# Mutating a nanobody against a DUF5655 domain-containing protein

A phenylalanine on one of the target's strands offered this nanobody an aromatic surface to lean on, in a site that also held a leucine, a tyrosine and a loop of charged residues. The target was a DUF5655 domain-containing protein from Betaproteobacteria, possibly a single domain of it. All structures and effects described here came from computational prediction, not measurement.

Target sequence: MVFASDQNKSSEYQALLRCFVSYADKTEIIETIAHERGYEVKPTDIGGRFTFKAVMIGTSTKINHISLYAYFQATPKDLPIHEAIYRGPFAPSQIPVLITPYNHLYAGEVERELKYHCELSKVKK

Starting nanobody: QVQLQESGGGSVQAGGSLKLSCAASGRFSRIYLWGWFRQAPGQDREFVATITSGGRTNYADSVKGRFTISRDNAKNTGYLQMNSLKPEDTAVYYCAALVEDPDRPGKDYVYWGQGTQVTVSS

A model of the two together, with the target as the first chain:
Amino acid sequence: MVFASDQNKSSEYQALLRCFVSYADKTEIIETIAHERGYEVKPTDIGGRFTFKAVMIGTSTKINHISLYAYFQATPKDLPIHEAIYRGPFAPSQIPVLITPYNHLYAGEVERELKYHCELSKVKK
Amino acid sequence: QVQLQESGGGSVQAGGSLKLSCAASGRFSRIYLWGWFRQAPGQDREFVATITSGGRTNYADSVKGRFTISRDNAKNTGYLQMNSLKPEDTAVYYCAALVEDPDRPGKDYVYWGQGTQVTVSS
């Protein structure tokens, strides 16, 4: 009897990080997959006031770490206001699982609020 | 228009403490946010801590529980109290401030200090 350790099955799926990033009652969904080496990831504009970047390092089947970055938009260069690093253990499944708290970040003149949380799942390539 | 000057850096043994200060001078209306960052040789600049005008703080995980950011609005000064220092904390520490320029109201500007060296020996 051959046990199901089929490499084709594991190569059909990959980890997906999905972050829900909200400002001023609008939510941006930011998705990333694993890269074996630091790939340059451009931060995503969030409502013209923040940017957000998610980086997942590893292979399609084995996550090394997840790094999350938030910035407040400012002149001449956006200011980092948050960095979180998650090193596991990771067990992505087809049902998404929350891997961050529900974060509340503040910056700017009127204490502008960025909210985010991220889920980890395993999705078909 | 705005100059930031760090002070309080130096050398200390592991387990020791240092307090960094960042003094703002020049022409500005209000400092909305103070930040501290650090850069070790051969590394990218790393976020350490921020504090808003309302006193809300955020810290990098690597310094949580050991470092405390604070501010004195009357003196236009930001602070970083660094306790339980480790050799890994060795870096040039930079302050940053998010300010409103009195000549350009409603614009958010970031200014950076020149850096102060912190060296932690085993």

Numbering is sequential along each chain and follows no antibody scheme. Initially, binder Leu98 in CDR3 rested on that phenylalanine, target Phe72. Framework aromatics covered the target strand from Leu79 to Glu83, while CDR1 and CDR2 met the stretch from Tyr106 to Glu111. Each step mutated the best design so far, called the reference, and was compared with it.

## Step 1: Arg56Asn + Leu98Tyr

Arg56Asn + Leu98Tyr greatly reduced predicted binding. Binder Arg56 had lain against target Tyr106 and formed a salt bridge with Glu111, while binder Leu98 had touched Phe72. The variant could not be placed confidently, so either the shorter, neutral asparagine or the bulkier tyrosine might have been responsible.

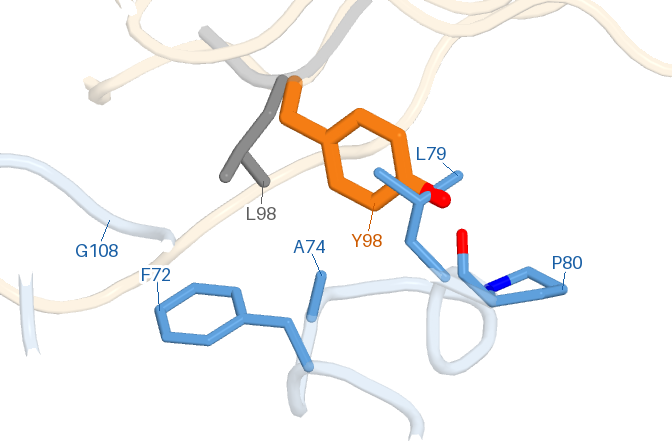
Leu98Tyr near target Phe72, Ala74 and Leu79, with the old side chain gray, the new one orange and target residues blue. Throughout, dashed lines are the polar contacts of just the one model drawn; the description keeps to bonds found in a majority of the models.

## Step 2: Ser53Tyr + Val110Ile

Ser53Tyr + Val110Ile made a far poorer predicted binder, with no reliable pose. In CDR2, Ser53 had hydrogen-bonded to target Glu111. In CDR3, Val110 had contacted target Ala74 and Leu79 and paired its backbone with Thr75. Both mutations added bulk, making crowding plausible. The starting design remained the reference.

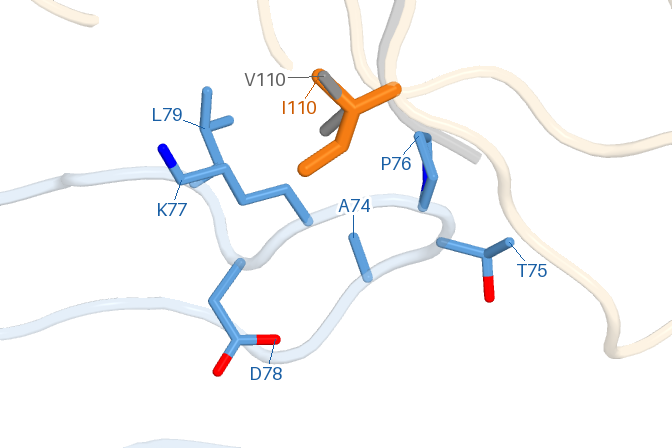
Val110Ile beside the target segment from Ala74 to Leu79.

## Step 3: Arg56Asn + Tyr109His

Arg56Asn + Tyr109His improved predicted binding and became the reference. Binder Asn56 stayed against target Tyr106 but gave up the salt bridge. His109 in CDR3 kept the tyrosine's contact with target Thr75 and added Pro76, perhaps because the smaller ring fitted that loop better. Binder Arg30 also gained a salt bridge to target Glu109.

Neither mutation was isolated, but the tolerance of Asn56 here suggested that Leu98Tyr had been the main problem in step 1.

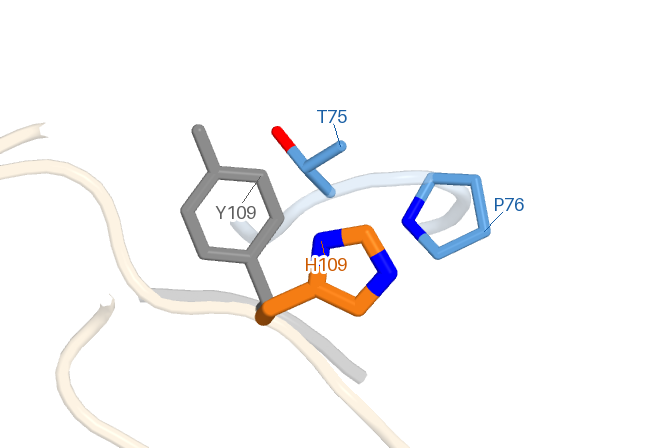
Tyr109His beside target Thr75 and Pro76.

## Step 4: Tyr32Ser + Asp108Trp

With Tyr32Ser + Asp108Trp, predicted binding was essentially unchanged, and the reference stayed. Tyr32 in CDR1 had contacted target Gly108 and Arg112, whereas serine only grazed Gly108. In CDR3, Trp108 lost the aspartate's salt bridge to target Arg112, kept the Phe72 contact and the backbone bond to Thr75, and spread onto Ala74 and Glu109. That extra packing may have offset the losses.

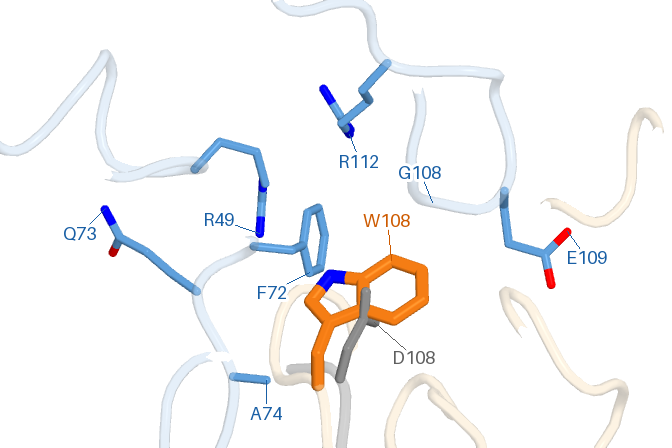
Asp108Trp among target Phe72, Ala74, Glu109 and Arg112.

## Step 5: Tyr32Asp + Val110Ile

Tyr32Asp + Val110Ile was predicted to impair binding and was dropped. Binder Ile110 added contacts with target Ala74 and Asp78, but binder Asp32 reached only Gly108, losing Arg112. Binder Asn58 also lost its hydrogen bonds to target Ile81 and His82. Placing a carboxylate near the target's Glu109 may have been unfavorable.

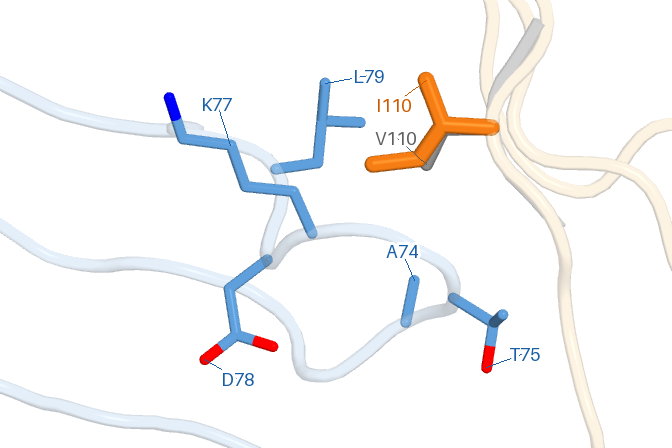
Val110Ile with target Ala74, Thr75, Asp78 and Leu79.

## Step 6: Tyr32Phe + Leu33Ala

Tyr32Phe + Leu33Ala sharply reduced predicted binding and left no dependable model of the complex. These CDR1 neighbors had covered a target loop, Tyr32 at Gly108 and Arg112, and Leu33 at Ala107. Phenylalanine removed only a hydroxyl while alanine removed most of a hydrophobic side chain, so position 33 was the likelier cause, though not an isolated one.

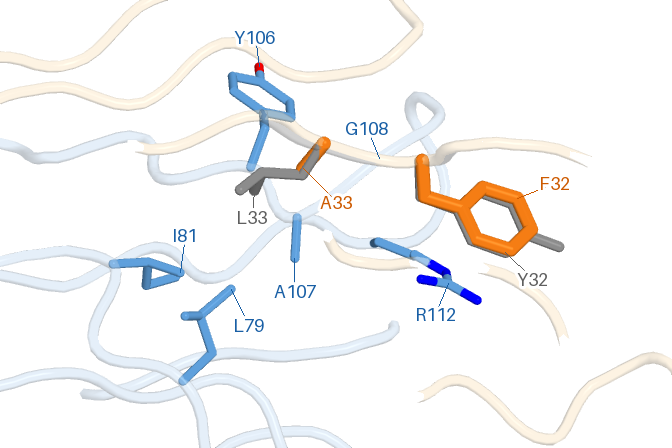
Tyr32Phe + Leu33Ala near target Ala107, Gly108 and Arg112.

## Step 7: Asn56Arg + Asp108Asn

Asn56Arg + Asp108Asn gave a better predicted binder. Restoring binder Arg56 recovered the salt bridge with target Glu111. Binder Asn108 lost the aspartate's contacts with target Phe72 and Arg112, but kept its backbone pairing with Thr75 and hydrogen-bonded to Glu109. An amide can donate a hydrogen bond to a glutamate that an aspartate would repel, so both mutations could have helped. The new reference differed from the start by Asp108Asn + Tyr109His.

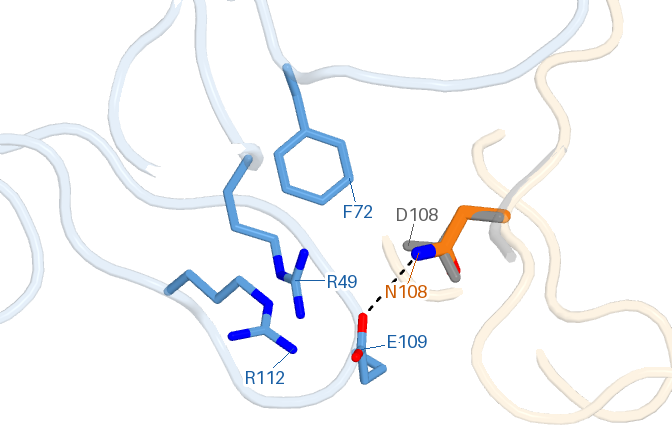
Asp108Asn among target Arg49, Phe72, Glu109 and Arg112.

## Step 8: Arg56Ile + Asn108Trp

Arg56Ile + Asn108Trp was predicted to impair binding severely. Binder Ile56 still touched target Tyr106 but could not form the Glu111 salt bridge, and binder Thr52 and Gly54 lost their bonds to that glutamate too. Binder Trp108 exchanged the hydrogen bond to target Glu109 for contact with Phe72 and Ala74. Since tryptophan had been tolerated in step 4, the loosening of CDR2 may have mattered more.

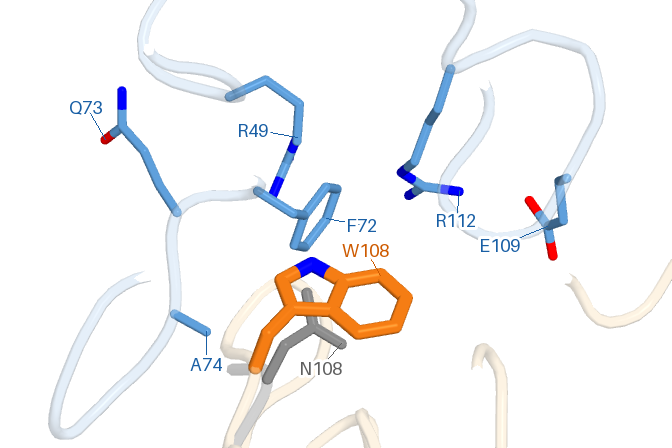
Asn108Trp near target Phe72, Ala74 and Glu109.

## Step 9: Tyr32Leu + Leu33Tyr

After Tyr32Leu + Leu33Tyr, predicted binding was much reduced and the pose was uncertain. Binder Tyr32 had rested on target Glu109, and Leu33 on Ala107. The swap preserved CDR1's composition, suggesting that the shape at each position mattered more than overall hydrophobicity.

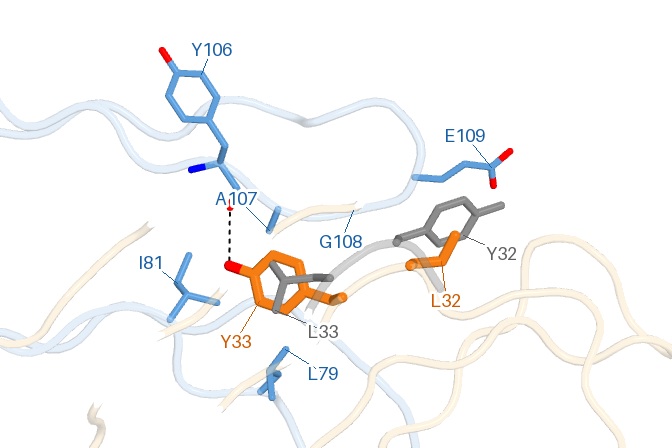
Tyr32Leu + Leu33Tyr by target Tyr106, Ala107, Gly108 and Glu109.

## Step 10: Leu33Asp + Gly54Ala

Leu33Asp + Gly54Ala produced a much poorer predicted binder that could not be positioned reliably. Aspartate put a charge where binder Leu33 had made nonpolar contact with target Ala107. Alanine may also have restricted the CDR2 backbone, which had hydrogen-bonded through Gly54 to target Glu111.

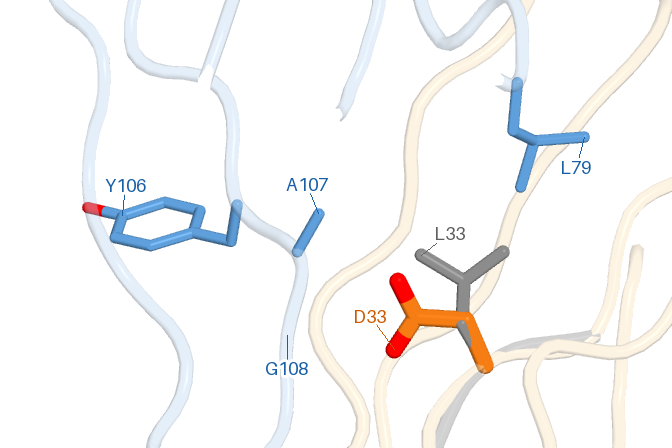
Leu33Asp near target Leu79, Tyr106, Ala107 and Gly108.

## Step 11: Gly54His + Asn108Lys

Gly54His + Asn108Lys reduced predicted binding. Binder His54 touched target Glu111 without the glycine's backbone hydrogen bond. Binder Lys108 lay against target Phe72 and kept the Thr75 backbone pairing, but made no bond to Glu109 despite its complementary charge. Neighboring binder His109 lost its hydrogen bond to target Thr75 and its contact with Pro76.

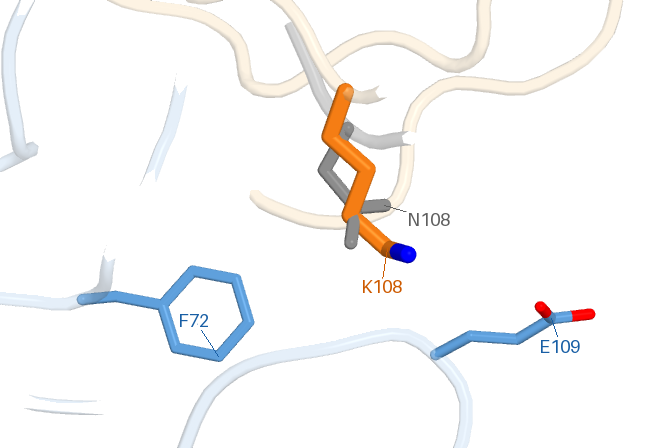
Asn108Lys with target Phe72 and Glu109.

## Step 12: Tyr32Arg + Thr52Pro

Tyr32Arg + Thr52Pro caused a large reduction in predicted binding. Binder Arg32 lost the tyrosine's contact with target Glu109 and scarcely reached Gly108. Binder Pro52 touched target Tyr106, Ala107 and Gly108 but lacked threonine's hydrogen bond to Glu111, and the bond from binder Gly54 went too. Proline has neither a hydroxyl nor a backbone NH, which probably suited this acidic patch poorly.

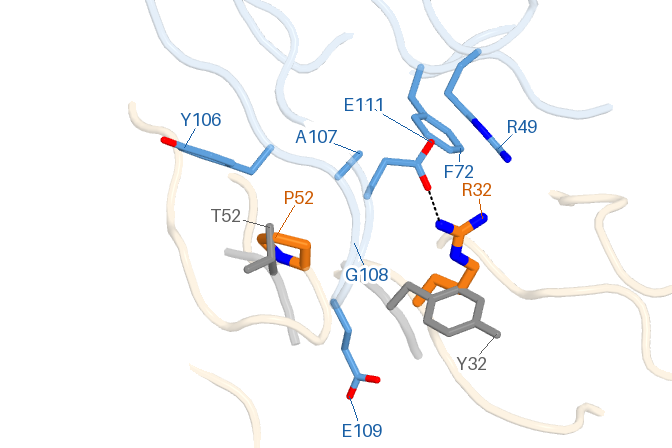
Tyr32Arg + Thr52Pro near target Tyr106, Gly108, Glu109 and Glu111.

## Step 13: Ala96Ser + Asn108Leu

Ala96Ser + Asn108Leu was predicted to impair binding strongly. Binder position 96, at the base of CDR3, only brushed target Leu79 before and after. Binder Leu108 met target Phe72 and kept the Thr75 backbone pairing but gave up the bond to Glu109. Binder His109 again lost its Thr75 hydrogen bond and Pro76 contact. These losses may have contributed, although an effect of serine within the nanobody could not be excluded.

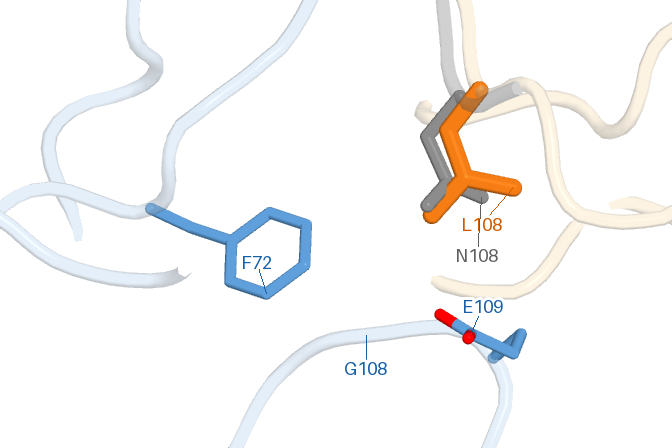
Asn108Leu beside target Phe72, Gly108 and Glu109.

## Step 14: Thr52Arg + Asn58Ser

With Thr52Arg + Asn58Ser, the nanobody was a far poorer predicted binder and had no trustworthy pose. In CDR2, Thr52 had contacted target Tyr106 and Glu111, and Asn58 had hydrogen-bonded to the backbone of target Ile81. Arginine may have been too long for its site, or serine too short.

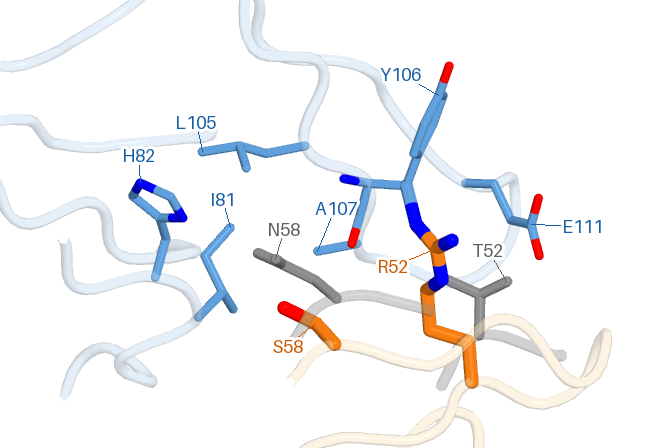
Thr52Arg + Asn58Ser near target Ile81, His82, Tyr106 and Glu111.

## Step 15: Leu98Ala + Val110Trp

Leu98Ala + Val110Trp greatly reduced predicted binding, leaving the new contacts undetermined. Binder Leu98 and Val110 had covered target Phe72 and Leu79, respectively. Shrinking one and enlarging the other plausibly spoiled the fit of CDR3 against this hydrophobic patch. The step 7 design was still the reference.

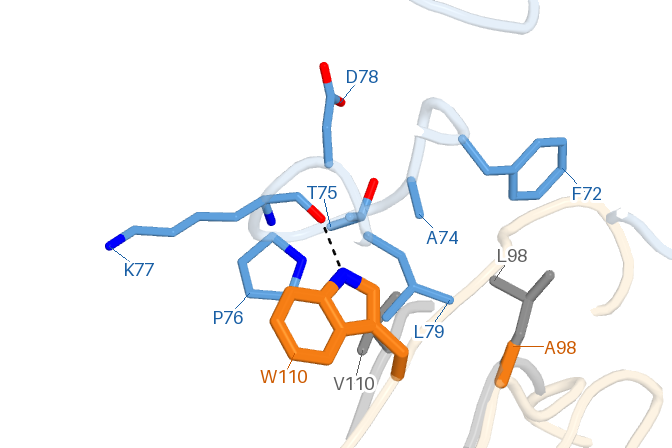
Leu98Ala + Val110Trp near target Phe72, Ala74, Thr75 and Leu79.

## Step 16: Trp34Met + Asp101Leu

Trp34Met + Asp101Leu improved predicted binding, and both mutations were carried forward. Neither binder position, 34 in CDR1 or 101 in CDR3, touched the target steadily before or after, so direct contacts did not explain the gain. Elsewhere, binder Tyr32 moved from target Glu109 to Arg112, and binder Thr52 gained contact with Gly108 while losing its bond to Glu111. An indirect change in loop shape was one possibility.

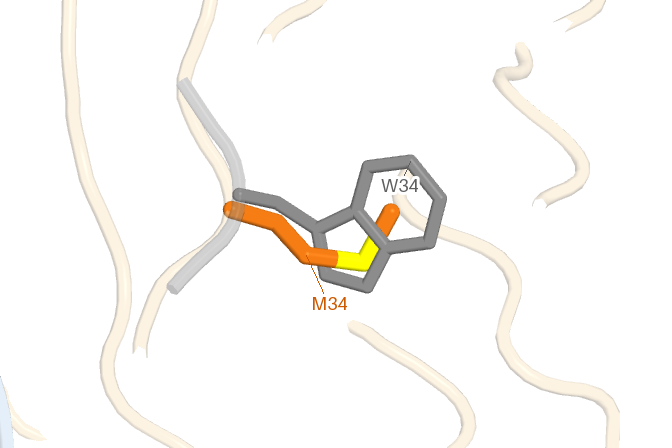
Trp34Met, with no target residue close enough to be drawn.

## Step 17: Asn58Asp + Leu98Asp

Asn58Asp + Leu98Asp was predicted to impair binding heavily, and no convincing complex emerged. Binder Asn58 had touched target Leu105 and hydrogen-bonded to the backbone of His104, and aspartate lacks its side-chain donor. Binder Asp98 put a charge where leucine had covered target Phe72, which was probably costly to bury.

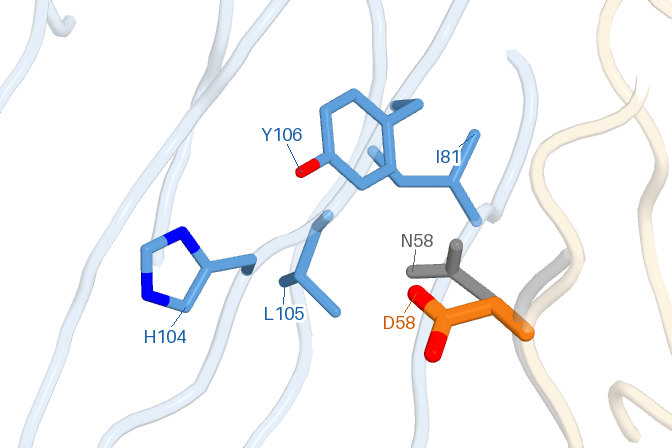
Asn58Asp near target Ile81, His104, Leu105 and Tyr106.

## The final design and what the predictions favored

The best design came from step 16. It carried Trp34Met + Asp101Leu + Asp108Asn + Tyr109His and was a far better predicted binder than the start, with a confidently modelled interface.

Final nanobody: QVQLQESGGGSVQAGGSLKLSCAASGRFSRIYLMGWFRQAPGQDREFVATITSGGRTNYADSVKGRFTISRDNAKNTGYLQMNSLKPEDTAVYYCAALVELPDRPGKNHVYWGQGTQVTVSS

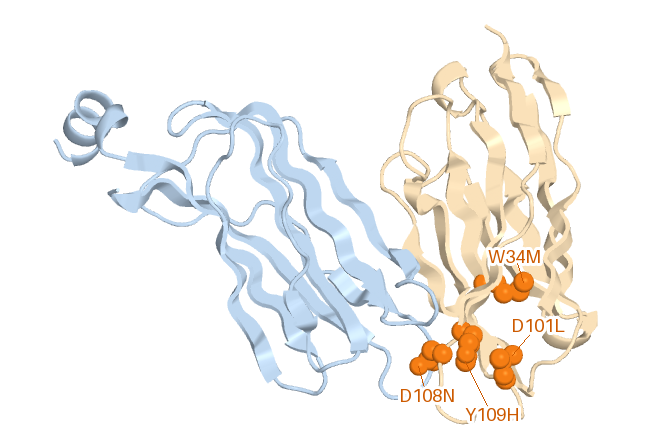
The whole final complex, with the target pale blue, the binder pale orange and side chains that differ from the start as orange spheres.

The predictions favored keeping the hydrophobic contacts close to their original size: binder Leu98 on target Phe72, binder Val110 on target Leu79, and binder Leu33 on target Ala107. Every pair of mutations that altered one of these fared worse, although none was changed alone. The framework's Phe37, Phe47 and Trp112 covered the target's Leu79 to Glu83 strand and were never varied.

Around these contacts, the predictions favored polar partners. In the final CDR2, compact Thr52, Ser53 and Gly54 hydrogen-bonded to target Glu109, having started on Glu111. Binder Arg56 lay along target Tyr106, where asparagine had also been tolerated, and binder Asn58 bonded to the target backbone. CDR3 paired its backbone with target Thr75 through positions 108 and 110, and did best with asparagine at 108 and histidine at 109. In CDR1, no variant replacing Tyr32 improved on the reference.

The changes to avoid, judging from these paired predictions, were acidic residues at the nonpolar contacts, large size changes at binder positions 33, 98 and 110, and bulk or proline at 52 to 54. Extra packing did not improve predicted binding when hydrogen bonds were lost with it, whereas a pair of loop mutations outside the contact surface did.